# A nanobody against a glutathione S-transferase domain protein

The target is a glutathione S-transferase N-terminal domain protein.

Target sequence: MRIIWGRANSSNVMKLLWFAAETGMPYERRDAGGAYGLTQDAAYKAMNPNALVPVLQEPDGWALWESNSILRYLAGSTPGGEALYPAEARARAGIERWMDWQLAHLSAPMTTIFFTHVRIPEAERDWPATEAARQKAAALWALLDQRLEGRDFIEERFSLADIVLGIFAHRWFALPVERPELPNLRRWYDGLCRRPGYATHVCVPMT

Starting nanobody, numbered sequentially along the chain: EVQLVESGGGLVQAGGSLRLSCVASGITIDGRFLAWYRQPPGNERDWVATIGLFYTKYADSVKGRFTVSRDNAKNTLYLQMNSLEPEDTATYYCWDYWNEIWGQGTLVTVSS

Predicted starting complex, target first:
């Protein structure tokens, strides 16, 4: 049985749990990171020298880290996963650009917003820094809203692009932040909330 | 093993300065949300300062006197404490918001 190492409330772990629900992929999840610890153990660091979650471990002991790389690997090695990450070059490139965009642009401002609202006590919060992050996040979400005009999904069909961005969409809509009106983004998010895997693994209280 | 190890505490006269260090091992501090706290004798632990990605905040009692910073190359968080007052006497701890771990603390005593 392949193992997904990581606490269920990690955004990057949620990517894998949602993928598994969409594809029916069998797996075992083991807690690691945060209050669960383990990521600093020599055995864990042998799998992931960064001491972060998630890690995918195959039955033969082979291990992979970086959640977006894990998603692409699983899409190519899980029955039905090819629908989420097609082999045709232009379709694949269209999906990959959004996965890279999530890492390069969306993660930092969304992490700042998340920590302020969820992890940092109110007296300790830097509101000017959080407002700057909110403005950057709002501009990035506006680009996706424009992309979603007339579309049900970010690309032609539900794909890994929807998975990696959908993780952060829940945080955007569930946190008490000022949001511009982005009707295509709202419609897309509401559609994701109707998917059983998203509802189970992503649309949960933030901790 | 993730560890935060504070050092640089000691006895100092009022008006003096100290620089505290928190050396991290088992994590990389670059981009992480970290804090300094202090516990005065017989009292609860009080927040001093927070640093994160583009993020710096100070308690009102230390604003203008203390500066938090980090040196990513040395994996070290600093607290520069100037214009020290007897009320700054405490054990100072660093805190990692990500892993939710404390350092062991370093004692600062400010004499009048």
């Amino acid at each position: 049985m392949r193992i997904i190492w990581g606490r269920a409330n990690s955004s990057n772990v949620m990517k894998l749990l949602w993928f598994a629900a969409e594809t029916g992929m069998p797996y075992e999840r083991r807690d690691a990171g945060g209050a669960y610890g383990l990521t600093q153990d020599a055995a864990y660091k042998a799998m992931n020298p960064n001491a972060l979650v998630p890690v995918l471990q195959e039955p033969d002991g082979w291990a992979l880290w970086e959640s977006n790389s894990i998603l692409r690997y699983l899409a190519g090695s899980t029955p039905g996963g090819e629908a989420l990450y097609p082999a045709e070059a232009r379709a694949r490139a269209g999906i990959e650009r959004w996965m890279d965009w999530q890492l390069a642009h969306l993660s930092a401002p969304m992490t700042t917003i998340f920590f302020t609202h969820v992890r940092i006590p109110e007296a300790e919060r830097d509101w000017p820094a959080t407002e700057a992050a909110r403005q950057k996040a709002a501009a990035l979400w506006a680009l996706l809203d424009q992309r979603l005009e007339g579309r049900d999904f970010i690309e032609e069909r539900f794909s890994l692009a929807d998975i990696v961005l959908g993780i952060f969409a829940h945080r955007w809509f569930a946190l008490p932040v000022e949001r511009p009106e982005l009707p295509n983004l709202r419609r897309w998010y509401d559609g994701l909330c109707r998917r059983p895997g998203y509802a189970t693994h992503v649309c949960v209280p933030m901790t | 093993e993730v560890q935060l190890v504070e050092s640089g505490g000691g006895l100092v006269q009022a008006g003096g300065s100290l620089r505290l260090s928190c050396v991290a091992s088992g994590i990389t501090i670059d981009g992480r949300f970290l804090a300094w706290y202090r516990q005065p004798p017989g009292n609860e632990r009080d927040w001093v300062a927070t640093i994160g990605l583009f993020y710096t905040k100070y308690a009102d009692s230390v604003k203008g006197r203390f500066t938090v910073s980090r040196d990513n190359a040395k994996n070290t968080l600093y607290l520069q404490m100037n214009s020290l007052e007897p009320e700054d006497t405490a054990t100072y701890y660093c805190w990692d918001y990500w892993n939710e771990i404390w350092g062991q603390g370093t004692l600062v005593t400010v004499s009048s």

Every structure and every effect of a mutation described here is inferred by computation rather than measured.

## CDR1 and CDR3 around target F115

The predicted effect of R32S with F33G, both in the binder's CDR1, is a large decrease in binding. In the starting design, R32 only grazes target L52, whereas F33 lies against target T112, F115 and I120. The mutant has no reliable placement on the target. Stripping an aromatic ring from a largely nonpolar patch is the likelier cause, although the two mutations are not separated. The starting design remains the incumbent, the best design so far.

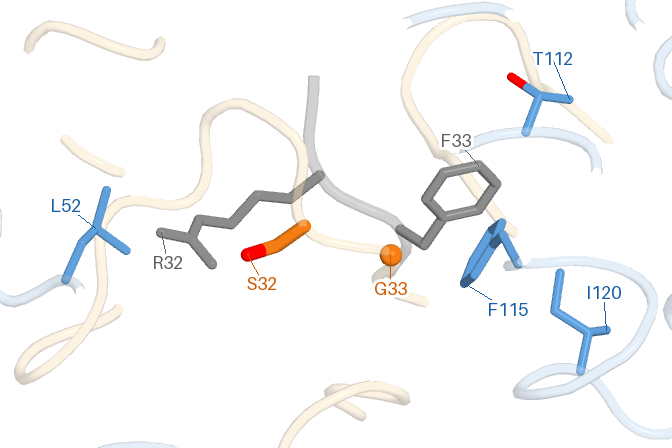
F33G and R32S near target L52, T112, F115 and I120, with old side chains gray, new ones orange and target residues blue. In every panel, a dashed line is a polar contact in that particular model; the text goes by what most predictions agree on, which may be fewer bonds.

If T56H in CDR2 and Y97R in CDR3 were made together, binding would be expected to improve. Binder Y97 rests on target F115 and I120 and hydrogen-bonds to E124. Arginine keeps that packing, as its long hydrocarbon stem allows, and forms a salt bridge with E124. H56 retains threonine's backbone hydrogen bond to target D126, while binder F54 gains contact with target P109, T112 and A129. The charge pair is an attractive explanation, but neither mutation is tested alone. Both enter the incumbent.

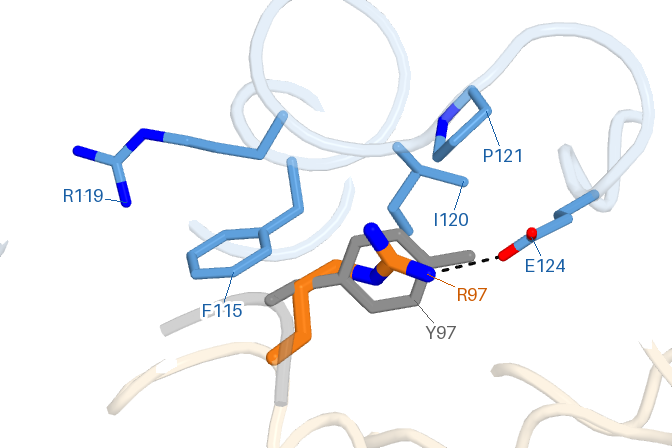
Y97R beside target F115, R119, I120, P121 and E124.

## The aromatic residues of CDR2

The F54I/Y55N mutant is predicted to bind far less strongly than this new incumbent. Binder F54 covers a helical surface formed by target A108, P109, T112, A129, A132 and A133, small residues that leave room for a broad ring. Binder Y55 lies against target T112, I120, R125, D126 and A129, and hydrogen-bonds to T116 and the backbone of D126. With both rings replaced by shorter side chains, no dependable complex emerges, and the mutant is dropped.

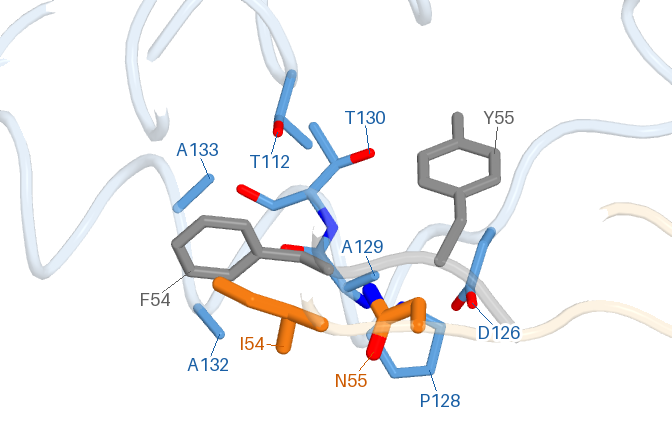
F54I and Y55N laid onto the incumbent's pose, near target T112, D126, A129, A132 and A133.

For F33Y with Y55L, the computed change in binding is also a steep decrease, and the binder's position becomes uncertain. F33Y adds a hydroxyl to the ring that meets target T112, F115 and I120. Y55L keeps a nonpolar side chain but gives up tyrosine's flat face and hydrogen-bonding tip. The latter is the more drastic change chemically, though either could contribute. Neither is kept.

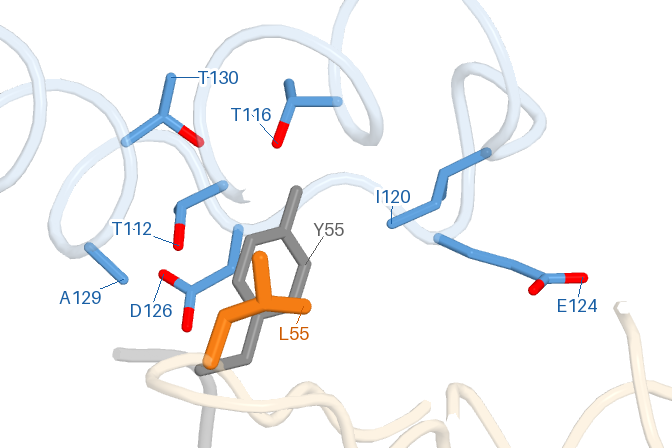
Y55L among target T112, T116, I120, E124, D126 and A129.

## CDR3 and the edge of the interface

If E100D were made in CDR3, binding would be expected to suffer. Neither the glutamate nor the shorter aspartate makes a lasting contact with the target, so the contacts do not explain the loss. An effect on the binder's own loop shape is possible. The incumbent keeps E100.

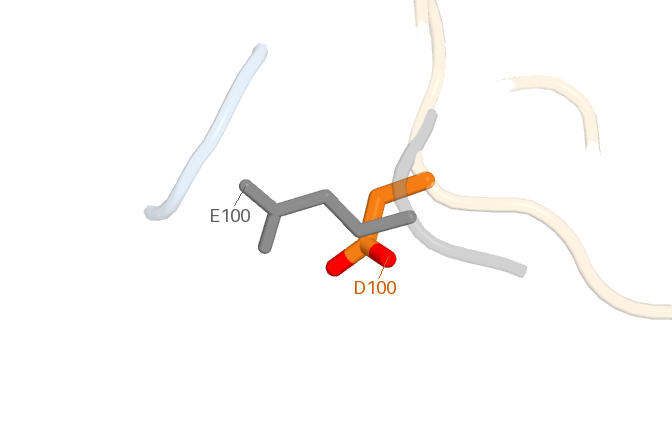
E100D, with no target residue near enough to be drawn.

The R32N/W98N mutant is predicted to bind more strongly. In CDR1, R32 brushes target L52, and N32 has no persistent partner. In CDR3, W98 packs against target T111 and F115, while the smaller N98 touches only F115. Meanwhile, the backbone of binder L53 gains a hydrogen bond to target T112. Removing bulk may let CDR2 settle more favorably, but the benefit cannot be assigned to either mutation. Both are carried forward.

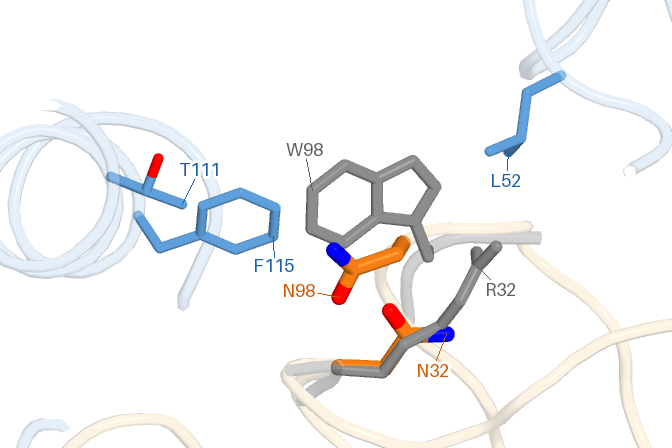
W98N and R32N near target L52, T111 and F115.

## CDR2 and its CDR1 neighbors

The predicted effect of Y55H alone is a large decrease in binding. Histidine preserves the hydrogen bond to target T116 and the packing on I120 and D126. It loses tyrosine's contacts with T112, R125 and A129 and the bond to the D126 backbone, and binder L53 no longer hydrogen-bonds to T112. A smaller polar ring apparently cannot span this site, even with the T116 bond intact. Y55 stays.

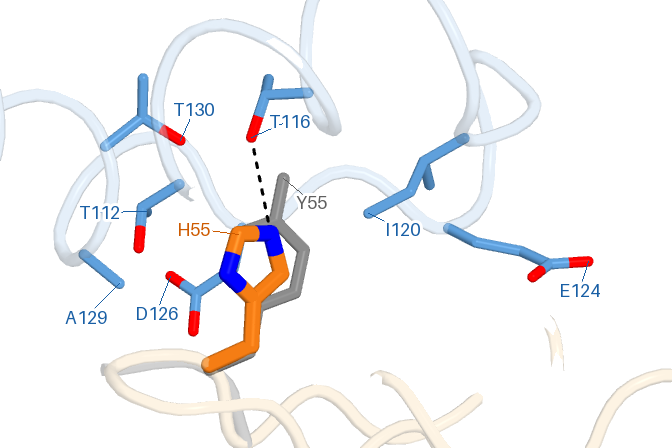
Y55H among target T112, T116, I120, D126 and A129.

If G26F in CDR1 and L53M in CDR2 were made, predicted binding would be about the same. Binder G26 only skims target K45, and phenylalanine adds just a glancing contact with P49. M53 keeps leucine's packing on target A108 but loses T111 and the backbone hydrogen bond to T112. Those lost contacts seem dispensable, unless the mutations offset each other. The incumbent is unchanged.

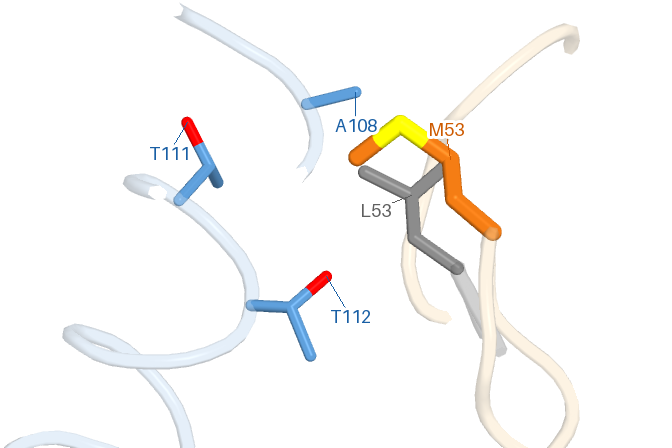
L53M beside target A108, T111 and T112.

The G26N mutant is expected to bind about as strongly as the incumbent. Its backbone forms a hydrogen bond to target K45, where glycine makes only a faint contact. At the edge of an interface, such a bond may do little more than replace one with water. The mutation is not adopted.

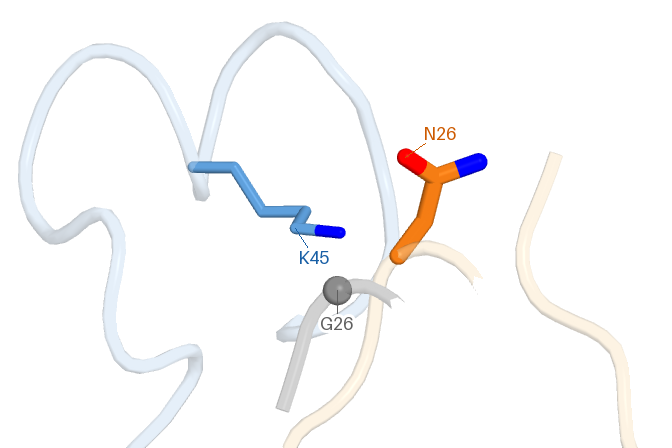
G26N beside target K45.

For L53V with Y55E, the modelled change is a sharp decrease in binding, with no trustworthy complex. Valine shortens the side chain that reaches target A108 and T111. Glutamate replaces the Y55 ring with a negative charge in a site bordered by target I120 and the acidic D126. Lost packing and charge repulsion are both plausible causes, and the pair is discarded.

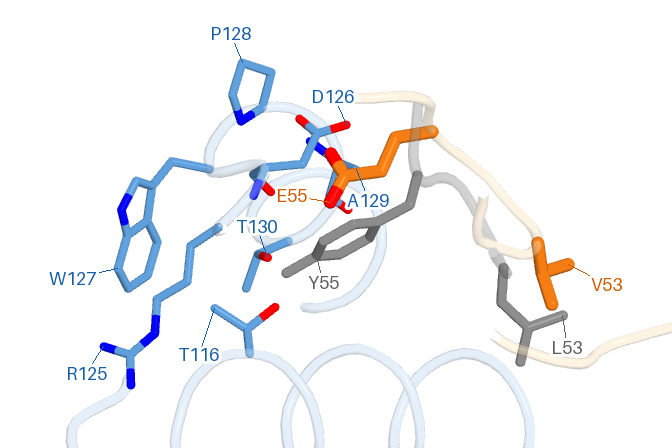
Y55E and L53V laid onto the incumbent's pose, near target T116, R125, D126 and A129.

If Y55F and the CDR3 mutation N99F were made, predicted binding would be severely compromised. The mutant finds no convincing orientation. Phenylalanine at binder position 55 keeps the ring but lacks a hydroxyl for hydrogen bonding, while N99, which only grazes target L52, becomes much bulkier. The result suggests that the tyrosine hydroxyl matters, but N99F could also be responsible. Neither is retained.

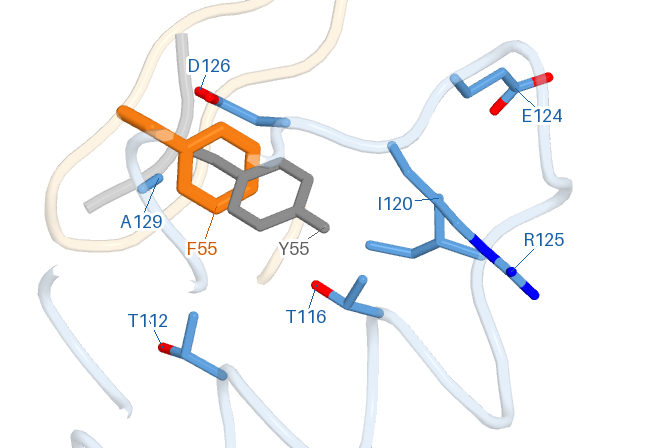
Y55F laid onto the incumbent's pose, among target T112, T116, I120, D126 and A129.

The G26F/F33S mutant is predicted to bind far less strongly, and its placement is unresolved. G26F, near target K45, was tolerated alongside L53M, so suspicion falls on F33S. Serine is too small and polar to cover target T112, F115 and I120 as the ring does, a reading consistent with the earlier mutant containing F33G. The incumbent stands.

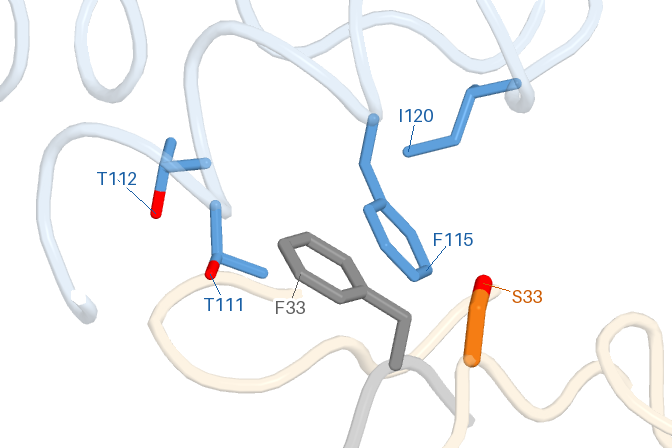
F33S facing target T111, T112, F115 and I120.

## CDR2 along the target's I120–A133 stretch

The predicted effect of K57H is an increase in binding. In the incumbent, binder K57 packs against target R125 and D126. Histidine keeps these contacts, adds E124 and hydrogen-bonds to the backbone of R125, recovering interactions that lysine made in the starting design. Binder Y37, in the framework, also gains packing on target E124, and binder F54 on A132. A compact, mostly neutral ring may sit beside R125 more comfortably than a flexible, positive lysine. K57H joins the incumbent.

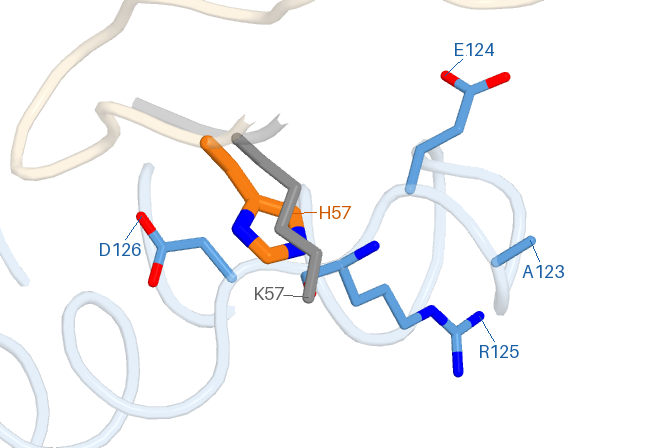
K57H beside target A123, E124, R125 and D126.

If Y55S and N99L were made, binding would be expected to weaken greatly. No credible complex is obtained. Binder N99 has no stable target contact to lose. Serine at position 55 offers a hydroxyl, but without the ring it presumably can neither fill the space between target T112, I120 and A129 nor reach tyrosine's hydrogen-bond partners. The pair is set aside.

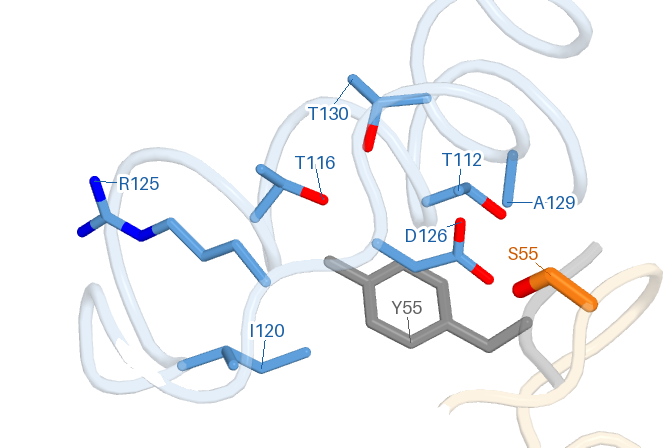
Y55S laid onto the incumbent's pose, near target T112, T116, I120, D126 and A129.

The Y55Q mutant is predicted to bind far less strongly, again without a well-defined placement. Here the mutation is isolated. Glutamine can donate and accept hydrogen bonds, yet it evidently cannot stand in for tyrosine at target T116 and D126. Together with Y55H, this suggests that the site requires size and shape as well as polarity. The incumbent keeps its tyrosine.

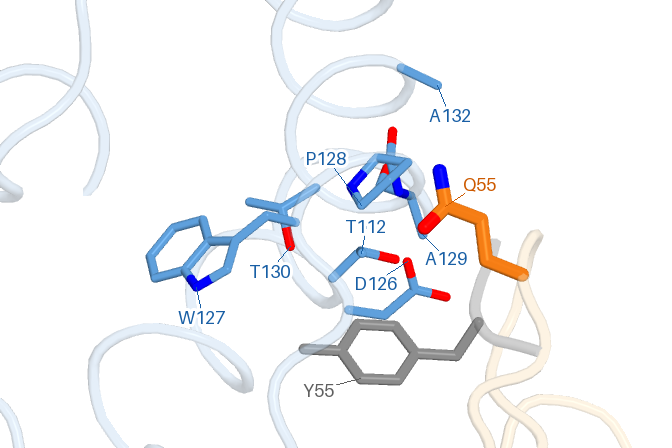
Y55Q laid onto the incumbent's pose, near target T112, D126, P128 and A129.

For F33Y with F54E, the computed change in binding is a large decrease. Binder Y33 still packs on target F115 and I120 and now hydrogen-bonds to T112. E54, however, abandons phenylalanine's helical patch and only brushes target A129 and K136. Binder Y55 loses its T112 packing and T116 hydrogen bond, gaining a bond to the backbone of target E124, and binder Y37 loses its packing on E124. A carboxylate on an alanine- and proline-rich surface is the likelier culprit, though Y33 may also disturb the region around T112. Both mutations are rejected.

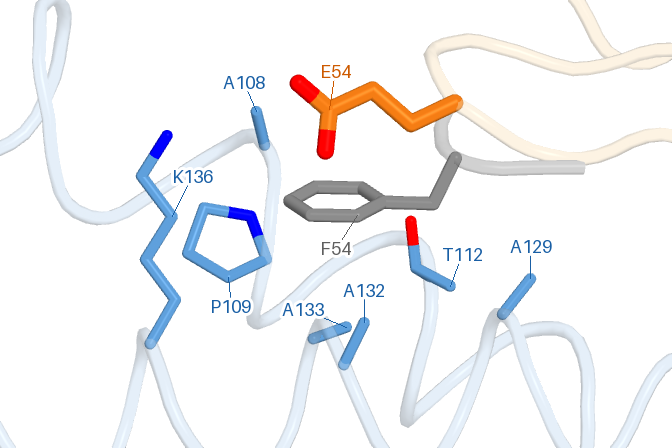
F54E near target A108, P109, T112, A129, A132, A133 and K136.

If Y55A and N98E were made, modelled binding would be badly compromised, with the binder no longer reliably placed. Alanine removes nearly all of the side chain that links target T112, T116 and D126. N98E puts a charge next to target F115. The other position 55 mutants suggest that Y55A could suffice to explain the loss. Neither mutation is kept.

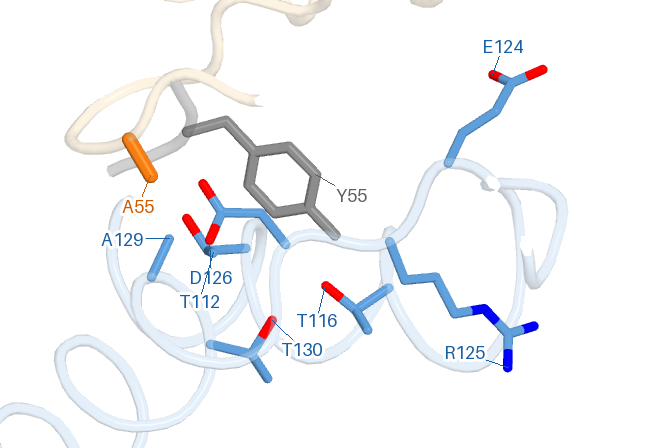
Y55A laid onto the incumbent's pose, near target T112, T116, R125, D126 and A129.

The F54Y/Y55M mutant is expected to bind far less strongly, and it too lacks a dependable placement. F54Y adds a hydroxyl over the mostly nonpolar patch around target P109 and A129. Methionine at binder position 55 supplies nonpolar bulk, but neither a flat ring nor a hydroxyl. Because Y55 changes too, the mutant says little about F54Y itself. The incumbent is retained.

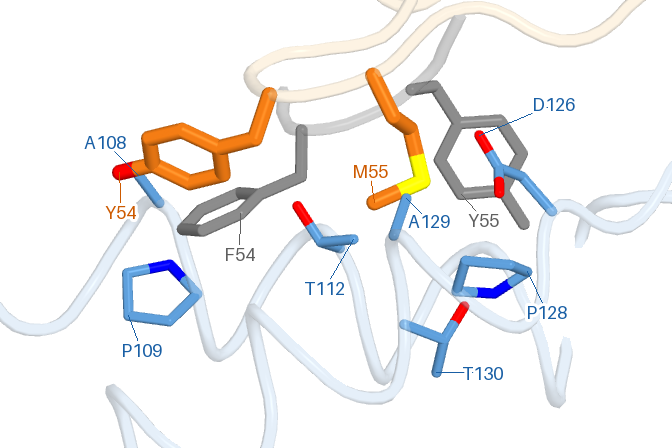
Y55M and F54Y laid onto the incumbent's pose, near target A108, P109, T112, D126 and A129.

## What the target asks of a binder

The best design carries R32N, T56H, K57H, Y97R and W98N. It is predicted to bind far better than the starting nanobody, with a confidently modelled interface.

Final sequence: EVQLVESGGGLVQAGGSLRLSCVASGITIDGNFLAWYRQPPGNERDWVATIGLFYHHYADSVKGRFTVSRDNAKNTLYLQMNSLEPEDTATYYCWDRNNEIWGQGTLVTVSS

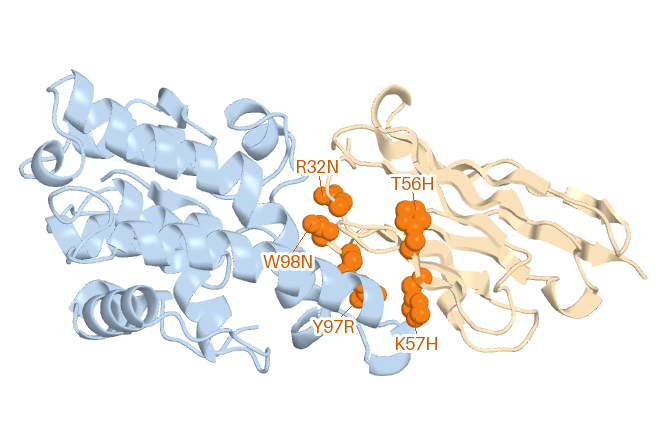
The final complex, with the target pale blue, the binder pale orange and side chains that differ from the start shown as orange spheres.

The predictions favor an aromatic core. The clearest case is tyrosine at binder position 55, which packs among target T112, I120, R125, D126 and A129 while hydrogen-bonding to T116 and the D126 backbone. Phenylalanine suits position 33, against target T112, F115 and I120, and position 54, over the small helical residues around P109 and A129, although both were changed only alongside other mutations.

Around this core, the predictions favor polar partners for the target's E124–D126 segment. Binder R97 pairs with E124 while packing on F115 and I120, and framework Y37 and W47 also meet E124. Binder H56 holds D126 through its own backbone, and H57 hydrogen-bonds to the backbone of R125. Asparagines at binder positions 32 and 98 are favored as a pair, while positions 26 and 53 appear to allow some variation.

The changes to avoid, on these predictions, are replacing Y55, shrinking F33, putting a charge at position 54 and shortening E100 to aspartate. An extra contact at the rim offers no assurance of a gain.